A binder for this site on the DUF3301 domain-containing protein from Sulfuriferula has two kinds of chemistry to satisfy. One part is a largely hydrophobic helix. The other is a patch of loops and strands where leucines sit among charged side chains and exposed backbone. We start with a three-helix minibinder of 79 residues. All structures and binding effects here are predicted by computation, not measured in a laboratory.

Target sequence: MEWGILAIVLVLAWFWLDSMKCNDIAVTAARRAAHLSGVQLLDDTVALDKIRLARDRDVGVGLRRIYRFEFSDTGDNRRGGVVVLHNAKVETVNLGNVWAVTPTTVD

Starting binder: PPNPNPGYAKANEEARLNGPPSAHYQQLEMGKIIIKITKIAIKYLEEKNKKEPSKETELIIKILKIILKIMEKINAALA

Computed backbone of the complex, before any changes:
Amino acid sequence: MEWGILAIVLVLAWFWLDSMKCNDIAVTAARRAAHLSGVQLLDDTVALDKIRLARDRDVGVGLRRIYRFEFSDTGDNRRGGVVVLHNAKVETVNLGNVWAVTPTTVD
Amino acid sequence: PPNPNPGYAKANEEARLNGPPSAHYQQLEMGKIIIKITKIAIKYLEEKNKKEPSKETELIIKILKIILKIMEKINAALA
């Protein structure tokens, strides 16, 4: 029982630290996508929306984190984007119907 | 762009006021909850150790206290 309590605390601490890493990755990905698309990322708008236990073919079972952020494409509006992470790796970044070049387009 | 237009500051403030809590604030709140849980676990084990003294329980309490101090330090730095 006592070792079980220690194990639970360690899992919670790991989850907390992993979430901290994922938050930094999500902010960086949102900032990069906004910069490449010529839009302005609104400060402190990156927020975790959903977390799911998900299975990935290459990585196996892990945590999928869905972040939302807001940006302005005209300077007078607020528009939403999404970053999806799987085990601290960026899976997708979506700016919706933004008039900009995406990095996923292959020549 | 390198120089945000005049509307950027207004949009930025509206997003902060009307949006959901940022990942930063979510992380801080999560840290507070985990620290509280760890303190409760330590208290439980200390009371158990008073009733049935055990070298294993004392070791686990010591480890948890180190973890707690580290988490408190990280959460304070995050704030």

Binder helix 1 lies against the target's loops, while helices 2 and 3 flank its helix. Each trial mutates the parent, meaning the best design so far. Residues belong to the binder unless marked as the target's.

## Trial 1: Y8Q, L45M, L64R

In helix 1, Y8 rests on target Q40 and L42 and hydrogen-bonds to target L41, D43 and G75. Along the target helix, L45 covers its E2 and I5, and L64 its L6 and V9.

These mutations weaken predicted binding, and the parent stays. Q8 makes no lasting contact, M45 keeps only target E2, and R64 meets target I5 and L6. Losing the ring and placing a charge among hydrophobic residues are both plausible costs.

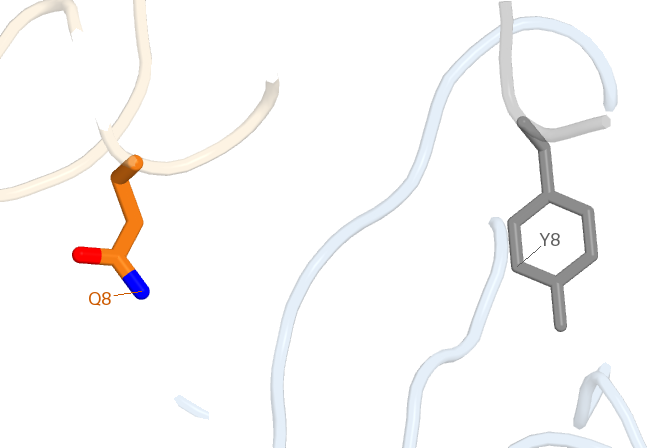
Y8Q, with the old binder overlaid on the new pose; close-ups show old side chains in gray, new ones in orange and any nearby target residues in blue. The close-ups each come from a single predicted structure, whose polar contacts are dashed; only those that persist from model to model count as bonds in the text.

## Trial 2: A11I, N12Y, I67Q

A11 and N12 in helix 1 touch target L42, and N12 hydrogen-bonds to target D43. I67 in helix 3 covers target L10.

Predicted binding holds steady, so the parent is kept. I11 extends to target D76 and R78, and Y12 bonds to target D44, but hydrogen bonds to target D43 disappear and Q67 only grazes the helix. Gains and losses may cancel.

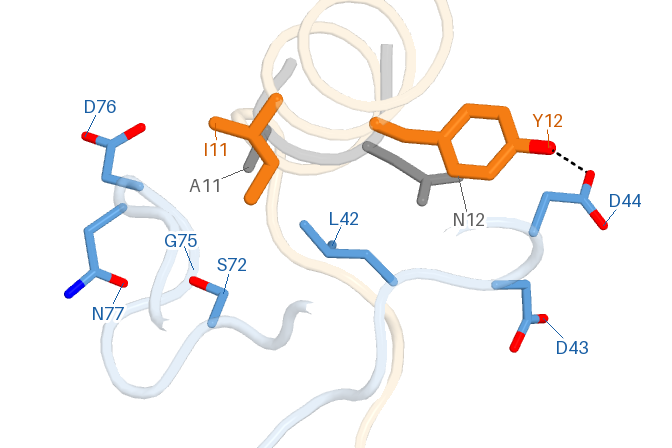
A11I and N12Y near target L42, D43, D44 and D76.

## Trial 3: N5P, A23V, A41L

Consider loop residue N5, against target G75, and two helix 2 alanines. A23 touches target N23 and shares a backbone hydrogen bond with target V46, while A41 brushes target I5.

Computed affinity is neither raised nor lowered, and the parent stands. P5 adds target Q40, V23 reaches target A47 and Y67, and L41 settles on target I5. Contacts lost at K48 and I74 may offset this packing.

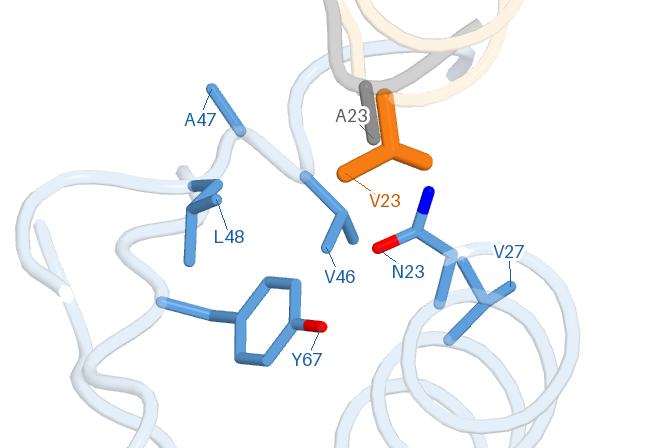
A23V among target N23, V46, A47 and Y67.

## Trial 4: A11L, N12R, N18Q

Along helix 1, A11 touches only target L42, N12 hydrogen-bonds to target D43, and N18 scarcely reaches target R78.

The prediction is improved binding, making this the new parent. L11 spreads across target L42, D76, N77 and R78, R12 forms a salt bridge with target D43, and Q18 hydrogen-bonds to target R78. Longer reach and complementary charge probably help, though no single mutation can take the credit.

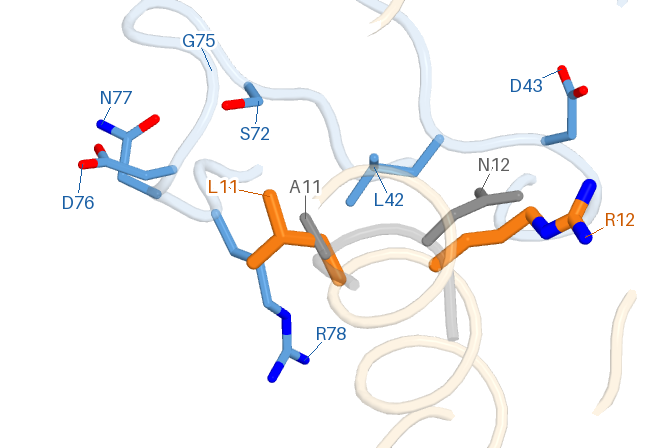
A11L and N12R beside target L42, D43, D76, N77 and R78.

## Trial 5: A23L, T38R, I74V

In helix 2, A23 bonds to the backbone of target V46 and T38 touches target V9. I74 in helix 3 meets target W16.

Placed in the parent, these mutations shift predicted binding sharply for the worse and are dropped. L23 touches more residues but loses the backbone bond, R38 sits on target V9, and V74 contacts target W16 and M20. Valine at 23 preserved that bond, so leucine may be too large. Arginine may also suit its nonpolar neighbor poorly.

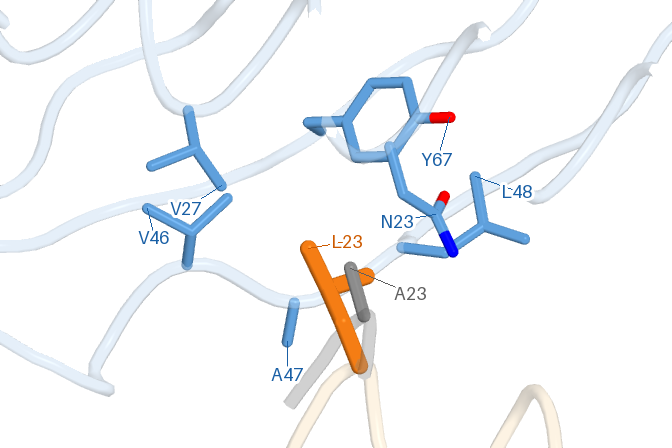
A23L among target N23, V46, A47, L48 and Y67.

## Trial 6: Q18N, M71L, N75Q

Q18 hydrogen-bonds to target R78, while M71 and N75 in helix 3 lie against target W16.

Owing to these mutations, the modelled complex weakens, and the parent stays. L71 and Q75 still touch target W16, but N18 loses its partner. Asparagine is probably too short, although branched leucine could also fit the tryptophan less well than flexible methionine.

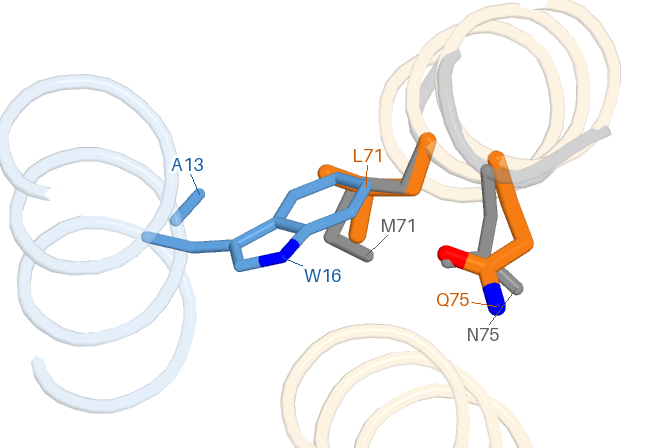
M71L and N75Q near target A13 and W16.

## Trial 7: M30Y, I34V, N75L

In helix 2, M30 covers target F15, W16 and S19, and I34 spans target L12 and W16. N75 touches the same tryptophan.

The set weakens predicted binding and is discarded. Y30 gains a hydrogen bond to the backbone of target L12 but leaves target S19. L75 keeps target W16, whereas V34 loses it. Thinner packing around that ring may outweigh the new bond.

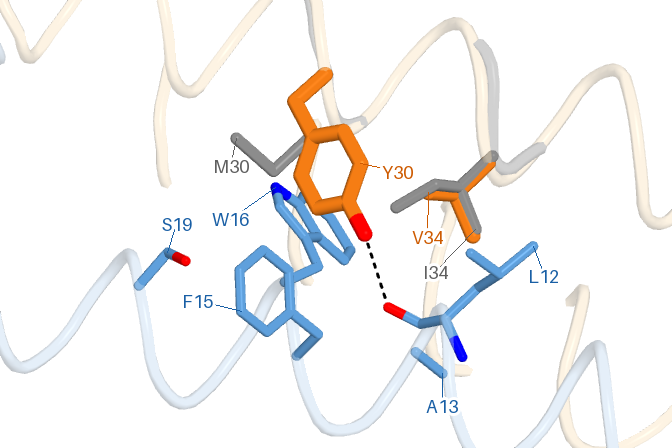
M30Y and I34V against target L12, F15, W16 and S19.

## Trial 8: L11K, I60D, N75M

L11 lies between target L42 and R78, I60 in helix 3 rests on target E2 and W3, and N75 meets target W16.

Predicted binding deteriorates, so the parent remains. M75 holds its contact, but K11 disengages and D60 only skims the helix. Both charges probably sacrifice hydrophobic packing, and aspartate may repel target E2.

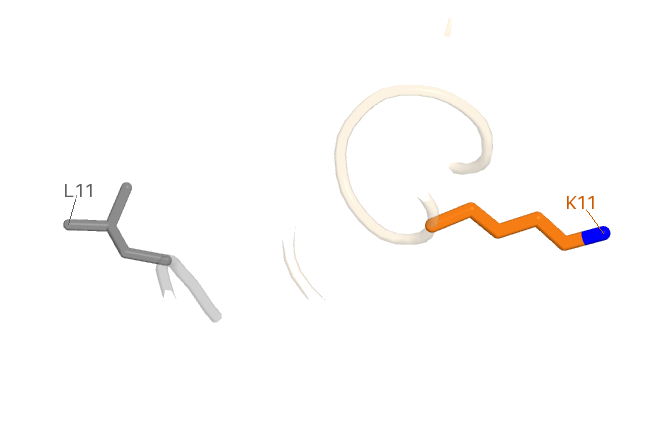
L11K, with the old binder overlaid on the new pose and no target residue near enough to draw.

## Trial 9: L11M, E14G, A41I

Take L11, on target L42, D76, N77 and R78, together with two marginal contacts: E14 near target R78 and A41 near target I5.

Expected affinity is lowered, and the mutations are left behind. I41 engages target I5, but M11 loses target D76 and N77, and G14 has no stable partner. Methionine may fill the site less well, and glycine may loosen helix 1.

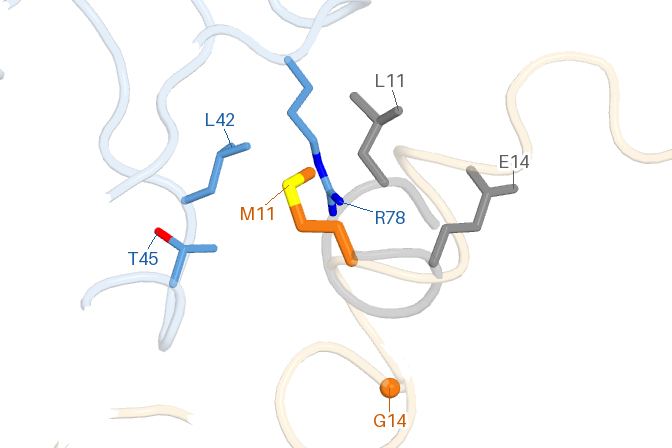
L11M and E14G near target L42, T45 and R78, with the old binder overlaid on the new pose.

## Trial 10: E14D, S22N, N75Q

E14 grazes target R78, loop residue S22 skims target D44, V46 and A47, and N75 touches target W16.

The prediction is essentially unchanged binding, and the parent is retained. N22 bonds to the backbone of target D44, while D14 and Q75 behave like their predecessors. P20 loses target A47, perhaps cancelling the gain.

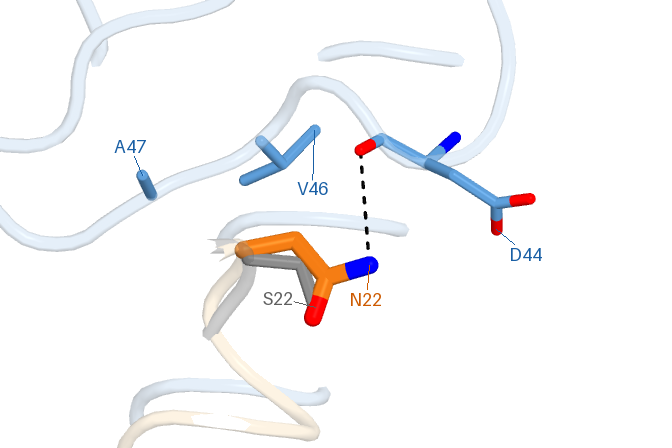
S22N beside target D44, V46 and A47.

## Trial 11: R16F, Q27S, K48Q

R16 in helix 1 lightly contacts target D43 and D44. In helix 2, Q27 hydrogen-bonds to target W16 and N23 and lies across target S19 and M20, while K48 pairs with target E2.

In the parent, these mutations shift computed binding unfavorably and are not kept. S27 retains some hydrogen bonding but loses the packing, Q48 gives up the salt bridge, and F16 hardly meets target D44. Either loss could explain the decline.

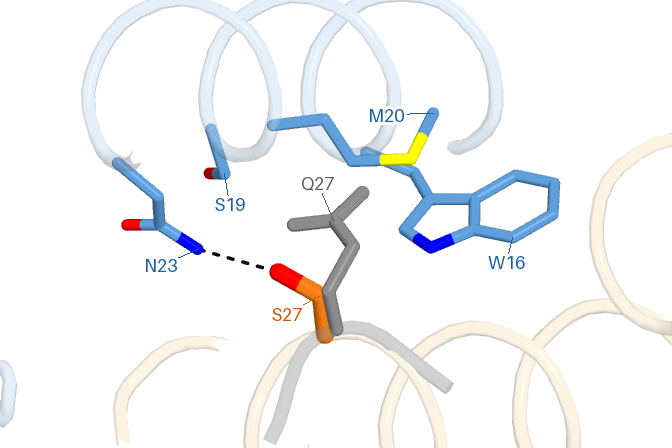
Q27S with target W16, S19, M20 and N23.

## Trial 12: S22P, L45Q, E52D

S22 sits at the edge of target D44, L45 in helix 2 covers target E2 and I5, and loop residue E52 has no consistent partner.

With these mutations, the modelled complex strengthens and becomes the parent. P22 rests on target D44, Q45 keeps only target I5, and D52 stays free. Proline may stiffen the loop in a useful shape, but the contacts alone do not explain the gain.

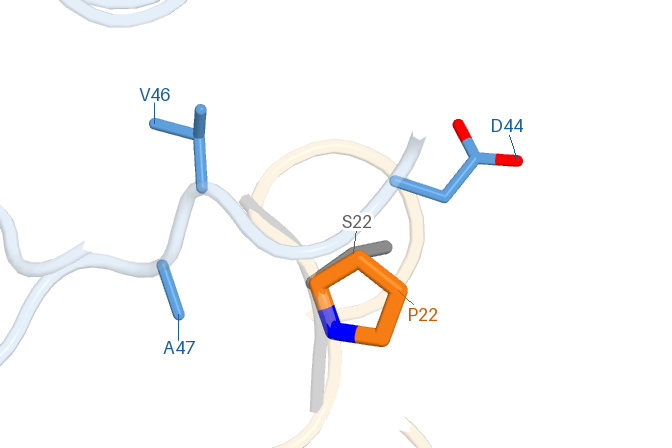
S22P beside target D44, V46 and A47.

## Trial 13: N5P, E13A, L17A

N5 now only brushes target Q40. E13 and L17 in helix 1 make no sustained target contact.

The set improves predicted binding and is carried forward. P5 settles on target Q40, neither alanine engages, and R16 gains a bond to the backbone of target D44. N5P also appeared in the neutral trial 3, so the benefit may depend on context or on the helix-favoring alanines, one of which removes negative charge near an acidic target loop.

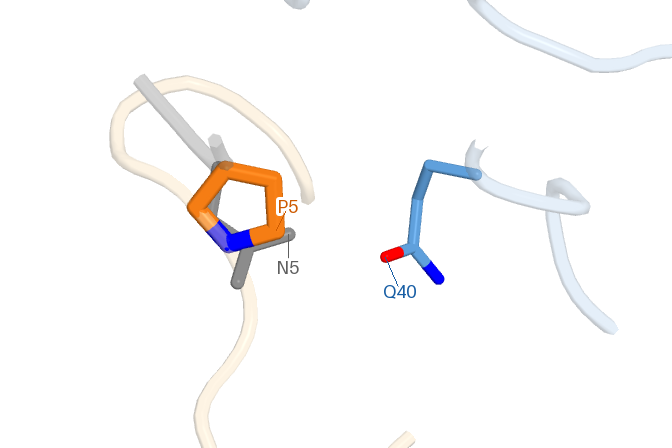
N5P next to target Q40.

## Trial 14: Q26K, G31Y, T38H

Along helix 2, Q26 hydrogen-bonds to the backbone of target L48, G31 just reaches target W16, and T38 touches target V9.

Predicted binding deteriorates severely, and the parent stays. No reliable pose emerges, so the new contacts are unknown. One possibility is that tyrosine cannot fit where glycine left room for the tryptophan.

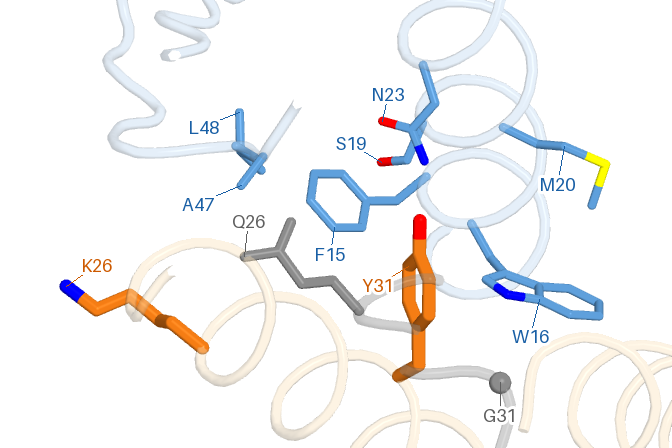
G31Y and Q26K overlaid on the earlier design's pose, near target W16, S19, M20 and L48.

## Trial 15: R12N, M71L, N75Q

Consider R12, which now bonds to the backbone of target D43 and forms a salt bridge with target D44. M71 and N75 flank target W16.

Modelled affinity is lowered, leaving the parent in place. L71 and Q75 keep their partner, and N12 keeps the backbone bond but lacks the salt bridge. Lost charge pairing is a likely cost, though M71L may contribute.

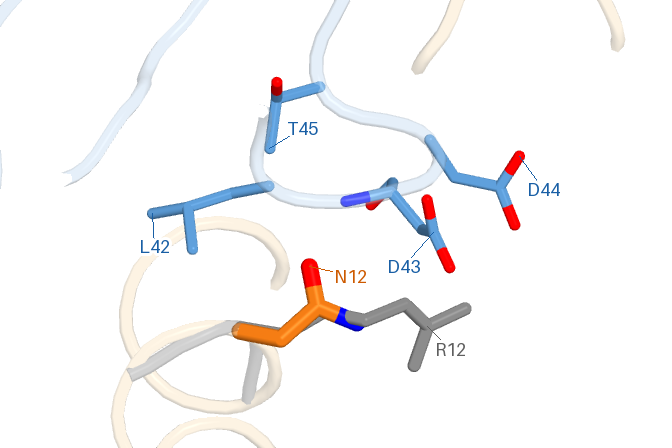
R12N beside target L42, D43, D44 and T45.

## Trial 16: P1D, Y8D, I60L

Terminal P1 touches target Q40, Y8 engages target Q40, L42 and D43, and I60 covers target E2 and W3.

The prediction is much weaker binding, and the set is dropped. L60 adds target L6, but D1 and D8 disengage, the pose shifts, and L11 loses target L42 and D76. As in trial 1, removing the tyrosine probably unseats helix 1, here perhaps aggravated by repulsion from the acidic loop.

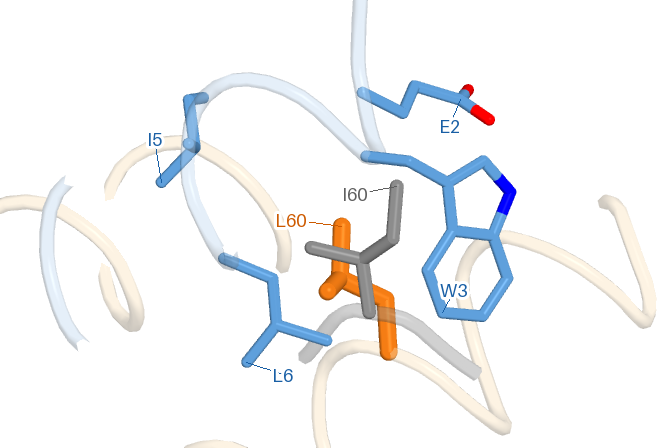
I60L near target E2, W3, I5 and L6.

## Trial 17: R12N, T57K, M71Y

R12 pairs with target D44. In helix 3, T57 grazes target E2 and M71 rests on target W16.

Owing to these mutations, the complex is predicted to weaken, so the parent stands. Y71 adds target V9 and A13, and K57 forms a salt bridge with target E2 as K48 loses its packing there. N12 again lacks arginine's salt bridge, a loss the new contacts may fail to repay.

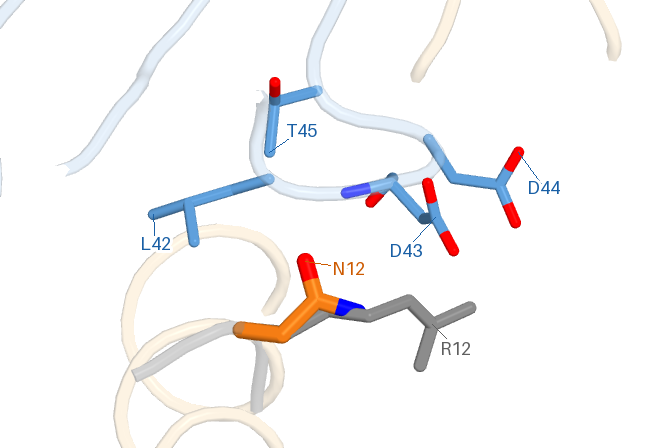
R12N near target L42, D43, D44 and T45.

## What the predictions favor

The best design comes from trial 13 and is predicted to bind far better than the start. It carries N5P, A11L, N12R, E13A, L17A, N18Q, S22P, L45Q and E52D.

Final binder: PPNPPPGYAKLRAEARAQGPPPAHYQQLEMGKIIIKITKIAIKYQEEKNKKDPSKETELIIKILKIILKIMEKINAALA

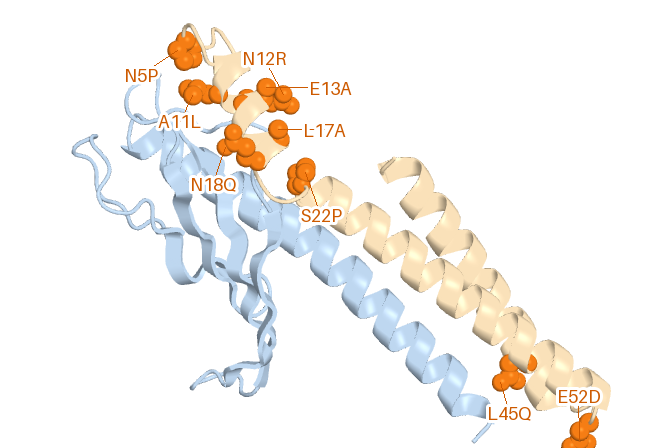
The final complex, with the target pale blue, the binder pale orange and side chains that differ from the start as orange spheres.

Because the mutations came in groups, preferences at single positions are inferences. Against the target's loops, the predictions favor aromatic Y8 and hydrophobic L11 over target L42, positive R12 beside target D43 and D44, and a polar residue at 18 long enough to reach target R78. Prolines suit loop positions 5 and 22.

Along the target helix, they favor keeping hydrophobic M30, I34 and M71 around target W16, with I60 and L64 nearer its beginning. Q27 supplies hydrogen bonds and K48 a positive partner for target E2. They favor keeping positions 23 and 31 small, and disfavor charges on hydrophobic patches, an acid in place of Y8, and shorter side chains that give up established contacts.